Reading a nanobody's interface with an NlpC/P60 protein

The surface in question belongs to an NlpC/P60 family protein from Desulfovibrionaceae, and the sequence used may be just one domain of it. The patch that the binder covers is part helix and part loop, with a mixture of aromatic, polar and charged side chains. The binder is a nanobody (VHH) of 116 residues, numbered straight along its chain rather than by an antibody scheme.

Target sequence: MPPAWVNGYVGVPYLEEGRTASGCDCYGLVRLVQWQERGIAMPELSHLAYRKRATPEERIALGESIKAYDAAAVGWTLLQPGEPMREFDVIWLRHGGPIHFGVAIDRRTMLHVEEGADAVLERLDTVQWKNRILGVYRHA

Starting nanobody: EVQLVESGGGQVETGGSLRLSCQASGSISSLRRMAWFRQRPGKEREFVATIGTSDDEPTYGSSVKGRFTISRDNAKSTVYLQMNSLKPEDTAVYYCYALRRFDESWGQGTQVTVSS

Predicted starting complex, target first:
Amino acid sequence: MPPAWVNGYVGVPYLEEGRTASGCDCYGLVRLVQWQERGIAMPELSHLAYRKRATPEERIALGESIKAYDAAAVGWTLLQPGEPMREFDVIWLRHGGPIHFGVAIDRRTMLHVEEGADAVLERLDTVQWKNRILGVYRHA
Amino acid sequence: EVQLVESGGGQVETGGSLRLSCQASGSISSLRRMAWFRQRPGKEREFVATIGTSDDEPTYGSSVKGRFTISRDNAKSTVYLQMNSLKPEDTAVYYCYALRRFDESWGQGTQVTVSS
């Protein structure tokens, strides 16, 4: 059964740079969940072009910024390959635009939102998604 | 709508203390979280401290942890930021923030200046 908090987010509409249940982009939804449910402030990332077509160099720069932020300030740790996801892990994926984000609700399911759709739950152990995961981050 | 009114800012010497207050009014029954952010000169706005409206523990930005304490008075719909051991680097405009499910609100900010 999904955690009870998930009910507050399924159906949130997509809104570029949105930060509330009125609308979120992919990173914004993840930030809202961590902020509202846990009081964890995630970085803005607004200076990086994760929402638009980005060059390979810009994707690398975004990845480096996420890793640097994770290492420096707020207790996010990159999981080792093969380490199972769990509730509240942040999932960094290759999808649609150059970079996509979701939040784990269990070991194989994420909550996410993308342009053109409302927020939904998606199984990550499918061929559509399993090869798109670039990293999984966990807060202490 | 939620309206946020900050008070308690001012000038203080290094090592001194200040207590900021933020009173929320309007449609406050649906508040989920209140917080303090600050904007130091030439920098982007940064997280300082947050407290939920239920049983969760406060959390703090790394630069203020151990020196600042956030608290709330539910009866007054007010959050406080107790700022101790102030440093010149704490000089900033401090903003109150409130989160409801469908929107967020910001105060107008209060200046804190810490002199050498």
């Amino acid at each position: 059964m999904p955690p009870a908090w998930v009910n507050g987010y399924v159906g949130v509409p997509y809104l570029e740079e949105g930060r509330t249940a009125s609308g979120c982009d992919c990173y914004g939804l993840v930030r809202l969940v961590q902020w509202q449910e846990r009081g964890i402030a995630m970085p803005e990332l607004s200076h990086l072009a994760y929402r638009k077509r980005a060059t390979p160099e810009e994707r690398i720069a975004l990845g480096e910024s996420i890793k640097a932020y994770d290492a420096a300030a707020v207790g996010w740790t990159l999981l080792q390959p093969g380490e199972p996801m769990r509730e509240f892990d942040v999932i960094w994926l290759r999808h649609g635009g150059p970079i996509h984000f979701g939040v784990a609700i269990d070991r194989r399911t994420m909550l996410h939102v993308e342009e053109g759709a409302d927020a939904v739950l998606e199984r990550l152990d499918t061929v559509q998604w399993k090869n798109r995961i670039l990293g999984v981050y966990r807060h202490a | 709508e939620v309206q946020l009114v900050e008070s308690g800012g001012g000038q203080v010497e290094t090592g001194g203390s200040l207590r900021l207050s933020c009173q929320a009014s309007g449609s406050i029954s649906s508040l989920r979280r209140m917080a303090w952010f600050r904007q130091r000169p030439g920098k982007e706005r940064e997280f300082v401290a947050t407290i939920g409206t239920s049983d969760d523990e406060p959390t703090y930005g790394s630069s203020v942890k151990g020196r600042f304490t956030i608290s709330r008075d539910n009866a007054k719909s007010t959050v406080y930021l107790q700022m101790n051991s102030l440093k010149p680097e704490d000089t900033a405009v401090y903003y109150c923030y409130a989160l409801r499910r469908f929107d967020e609100s910001w105060g107008q900010g209060t200046q804190v200046t810490v002199s050498s």

Every structure and every change in binding here comes from computation, and none has been observed in an experiment. Each trial edits the best design so far, called the parent, and is judged against it. Edits always refer to the binder. The first parent is the starting nanobody, which has no reliable predicted placement on the target.

Trial 1. With T59Y in CDR2 and D103L in CDR3, is the binder predicted to become less sticky toward the target? Result: yes, less sticky. A small hydroxyl side chain becomes an aromatic one, and an acid becomes a hydrocarbon. Greasy surface generally pays only when it has somewhere to be buried, but neither design settles into a dependable position, so contacts cannot explain the loss. Both edits are dropped.

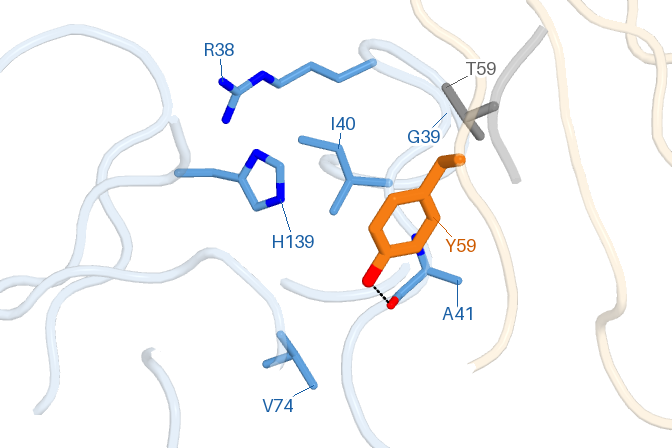
T59Y near target R38, G39, I40 and A41, with the old side chain in gray, the new one in orange and target residues in blue. Each close-up shows one of several predicted models, with close polar atoms joined by dashes; some don't hold up in repeat predictions, and the text doesn't count them.

Trial 2. Is the F102R variant a weaker or stronger partner for the target? Result: weaker, by prediction. This CDR3 edit trades a flat, nonpolar ring for a long, positively charged side chain. The binder's placement is uncertain before and after, so we cannot say what either residue touches. The parent keeps F102.

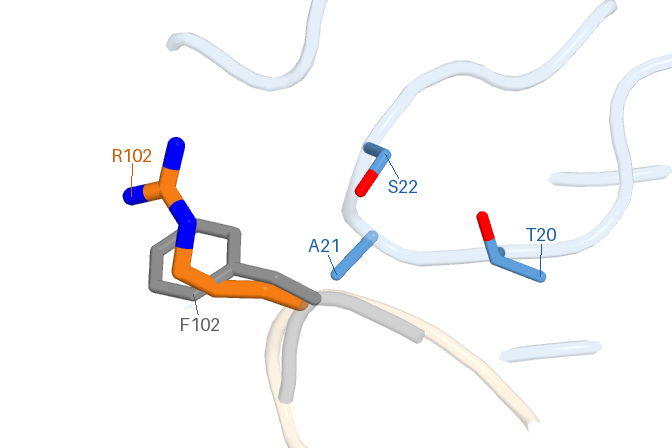
F102R with target T20, A21 and S22.

Trial 3. Do R33G and T59S do anything to predicted binding at all? Result: yes, they weaken it. CDR1 loses an entire arginine side chain, and CDR2 loses a methyl group. With no trustworthy complex to inspect, the cost cannot be traced to either, and neither is kept.

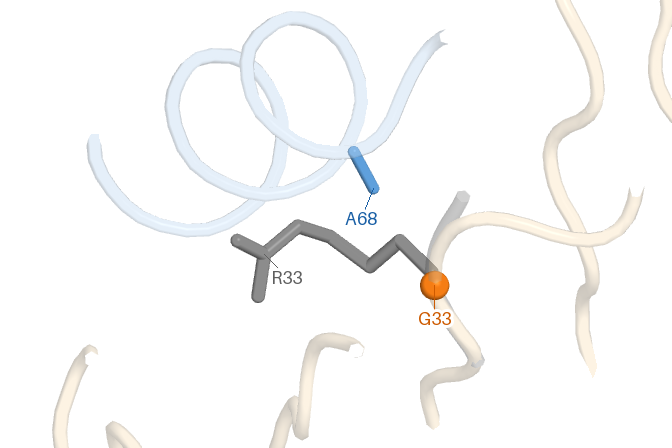
R33G with target A68, the old binder laid onto the new pose.

Trial 4. Now take T59S with D103G: does the modelled binder lose some of its stickiness? Result: yes, it does. Both side chains shrink, and the glycine removes a negative charge from CDR3 while allowing more backbone motion. The binder still finds no definite site, which leaves the cause open and the parent unchanged.

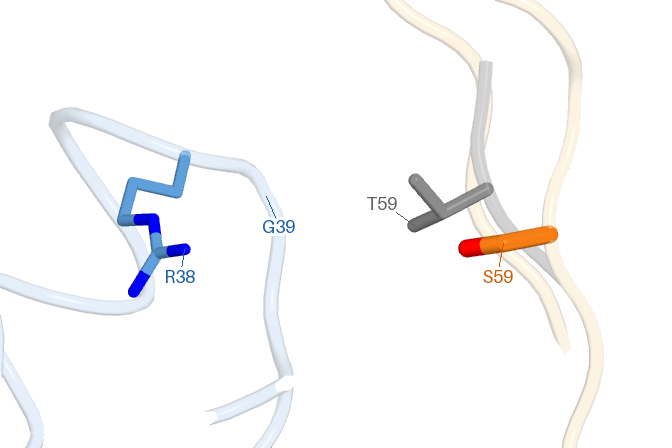
T59S with target R38 and G39.

Trial 5. Does R101S make a weaker or a stronger partner? Result: a weaker one, the prediction suggests. A short, neutral serine replaces a long, charged arginine in CDR3. Because the edit comes alone, we can say that this parent fares better with arginine, though there are no reliable contacts to tell us why. R101 stays.

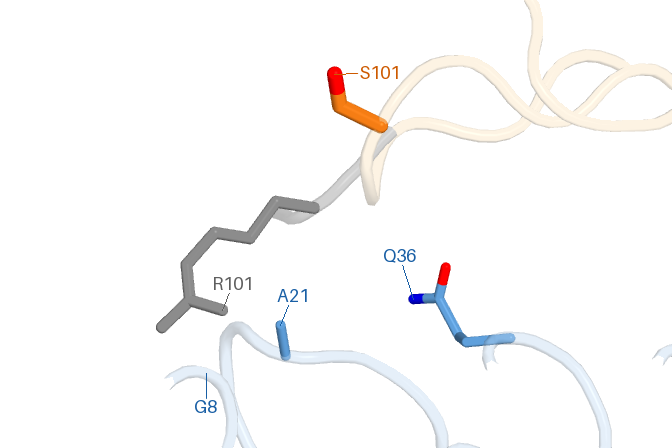
R101S with target G8, A21 and Q36.

Trial 6. Do R33M and F102T have any effect on computed binding? Result: yes, they weaken it. Methionine keeps much of arginine's reach in CDR1 without its charge or hydrogen-bond donors, while threonine replaces the CDR3 ring with a small polar branch. The placement remains unresolved, and the pair is discarded.

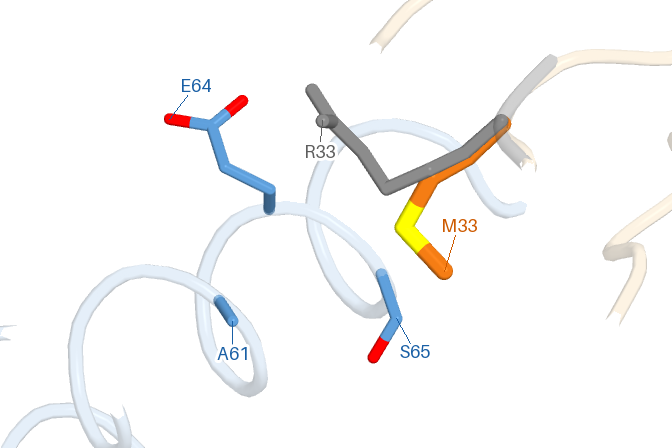
R33M with target A61, E64 and S65, the old binder laid onto the new pose.

Trial 7. With T50I and D103S, should we expect a less sticky binder? Result: yes, it is predicted to be less sticky. Position 50 in CDR2 stays branched but loses its hydroxyl, and position 103 again loses its acid. No firm contacts account for this. Each replacement of D103 so far has come with another edit, so we cannot conclude that the aspartate itself matters. The parent stands.

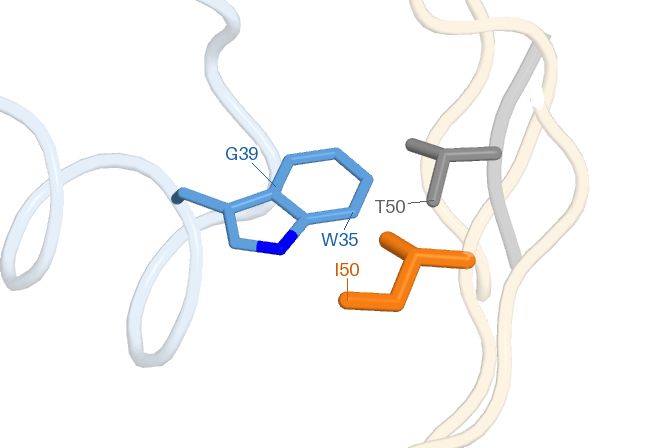
T50I with target W35 and G39.

Trial 8. Is the variant with R32N and T50Q a weaker or stronger partner? Result: weaker, as modelled. Neutral amides replace a CDR1 arginine and a CDR2 threonine. Amides can both give and accept hydrogen bonds, but the complex is too uncertain to show whether these find partners. We stay with the starting nanobody.

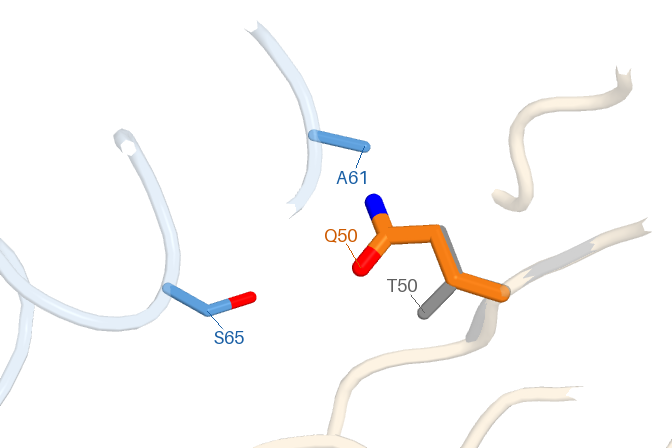
T50Q with target A61 and S65, the old binder laid onto the new pose.

Trial 9. Does R32K, in CDR1, do anything to predicted binding? Result: yes, it strengthens it. The binder now takes up a definite position, with K32 resting against target Q36. Nearby, binder R33 and T50 lie against target G39, while binder R101 hydrogen-bonds to the backbone of target G8 and pairs backbone to backbone with target A21.

Lysine keeps the positive charge but ends in a smaller group than arginine does. It may simply fit more easily beside Q36, although that is an inference with no earlier contacts for comparison. The R32K variant becomes the parent.

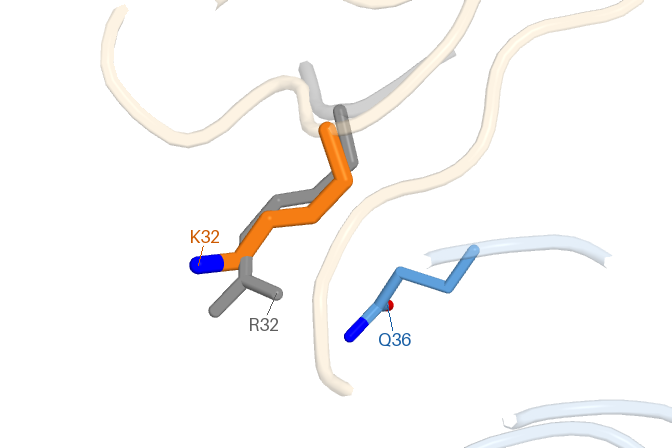
R32K with target Q36.

Trial 10. With G52E in CDR2 and R101G in CDR3, does the binder become less sticky in the model? Result: no, it is predicted to become stickier. Position 52 had no consistent contact, and the new glutamate only grazes target G39. Position 101 gives up its bonds to target G8 and A21, and the glycine instead uses its backbone to hydrogen-bond to target Q36.

The whole binder shifts. Its K32 goes from leaning on Q36 to hydrogen-bonding with that residue's backbone, and its R33 and T50 leave target G39. In the framework, binder E44 gains a hydrogen bond to the backbone of target L45, though it also approaches the target's own E44, a like charge. Perhaps glycine lets CDR3 adopt a shape that the serine of trial 5 could not, but the edits arrive together and neither can claim the gain. Both are carried forward.

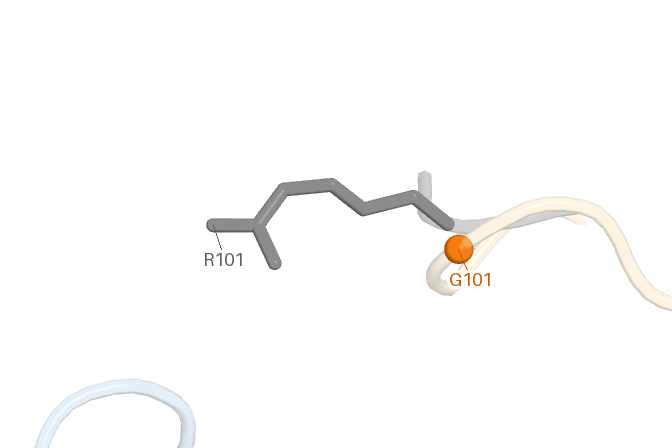
R101G, the old binder laid onto the new pose, with no target residue close enough to be drawn.

Trial 11. Do R33W and F102S make a weaker or stronger partner? Result: a far weaker one, by prediction. In the parent, R33 lies along target W35 and hydrogen-bonds to the backbone of target W35 and Q36, while F102 nestles against target G8, Y9, A21 and Q36. The variant no longer has a reliable placement. A rigid tryptophan probably cannot reproduce arginine's bonds, and serine is too small to cover what the ring covered. Either could be responsible, and both are dropped.

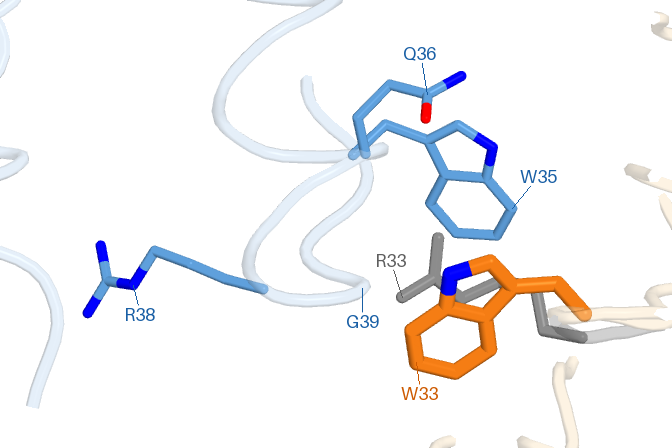
R33W with target W35, Q36, R38 and G39, the variant laid onto the earlier design's pose.

Trial 12. Do R33Y and G101N change the computed binding at all? Result: yes, they weaken it greatly. The binder again loses its defined position, so neither R33's hold on target W35 and Q36 nor G101's bond to Q36 has a dependable counterpart. Arginine offers several donors to backbone carbonyls from the end of a flexible arm, which tyrosine cannot match. Asparagine might also crowd the loop at position 101. The two effects cannot be separated, and the parent is retained.

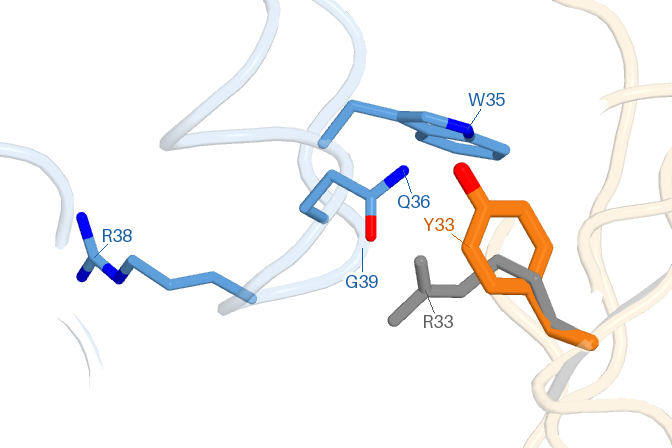
R33Y with target W35, Q36, R38 and G39, the variant laid onto the earlier design's pose.

Trial 13. With Y97D and G101S, both in CDR3, is the binder expected to be less sticky? Result: yes, far less sticky in the prediction. The parent's Y97 both presses against target W35 and hydrogen-bonds to it. Aspartate removes that ring and offers a charge to a largely nonpolar side chain, a plausible mismatch. Serine may also disturb the backbone bond from position 101 to target Q36. The variant has no settled placement to distinguish these explanations, and neither edit is kept.

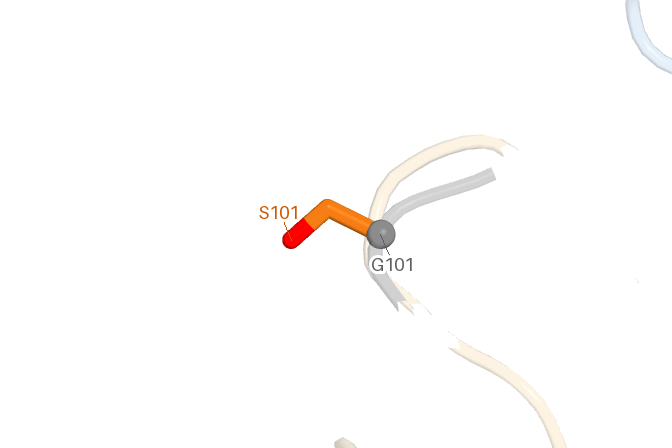
G101S, the variant laid onto the earlier design's pose, with no target residue close enough to be drawn.

Trial 14. Is the variant with T53I in CDR2 and F102R in CDR3 a weaker or stronger partner? Result: stronger, according to the model. Position 53 makes no lasting contact as either threonine or isoleucine. At 102, arginine gives up the ring's contacts with target A21 and Q36 but still lies against G8 and Y9. It adds a hydrogen bond to the backbone of target W5 and a salt bridge with target E37. Elsewhere, binder R33 returns to target G39, and binder E104 gains a hydrogen bond to target Q36.

The contacts point toward the arginine, though a contribution from T53I cannot be excluded. Recall that F102R lowered predicted binding in trial 2. A reasonable inference is that its value depends on the rest of the binder holding it within reach of E37. Both edits enter the parent.

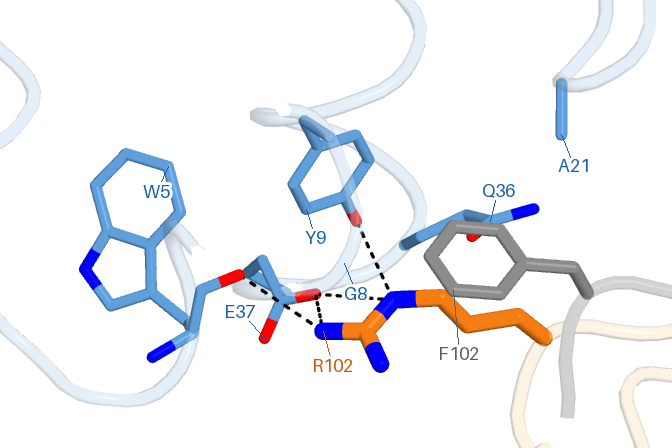
F102R with target W5, G8, Y9, A21, Q36 and E37.

Trial 15. Does R102L do anything to predicted binding? Result: yes, it weakens it greatly. Leucine touches target Q36, but the salt bridge with E37, the backbone bond to W5 and the contacts with G8 and Y9 are all gone. This lone edit shows that, in this parent, arginine is strongly favored over leucine, presumably for both its reach and its charged tip. R102 stays.

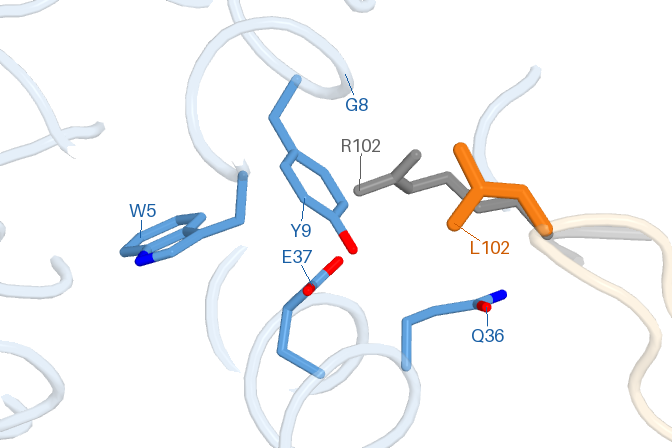
R102L with target W5, G8, Y9, Q36 and E37.

The best design overall is the one from trial 14, carrying R32K, G52E, T53I, R101G and F102R. It is predicted to bind far better than the start, with moderate confidence in the modelled interface.

Final nanobody: EVQLVESGGGQVETGGSLRLSCQASGSISSLKRMAWFRQRPGKEREFVATIEISDDEPTYGSSVKGRFTISRDNAKSTVYLQMNSLKPEDTAVYYCYALRGRDESWGQGTQVTVSS

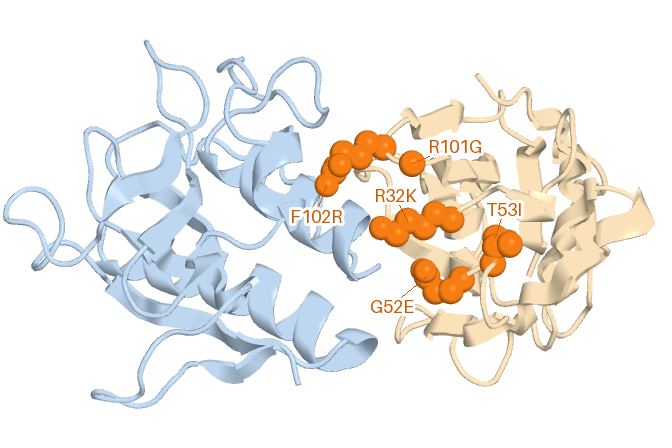
The whole final complex, with the target in pale blue, the binder in pale orange and the side chains that differ from the start as orange spheres.

So what does this target want from a binder? The predictions favor an interface built around target W35 and Q36. Binder A35, F37, F47, T50 and Y97 surround W35 with mostly aromatic and nonpolar surface, and Y97 adds a hydrogen bond. Binder K32 and R33 supply long donors to the target backbone there, while L99 rests against Q36 and E104 hydrogen-bonds to it. On one flank, the predictions favor an arginine at 102 that lies over target G8 and Y9 and reaches W5 and E37. On the other, the framework takes part: binder F47 meets target A41 and Y69, and binder E44 bonds to the backbone of target L45 and S46, despite the nearby like charge.

In this arrangement, the predictions argue most directly against leucine at 102. They also caution against serine there, aromatic rings at 33, an acid at 97 and replacing the glycine at 101, although each of those was tried on this interface only alongside another edit. They favor keeping the cover over W35, the donors to the backbone beside it and the positive charge that reaches E37.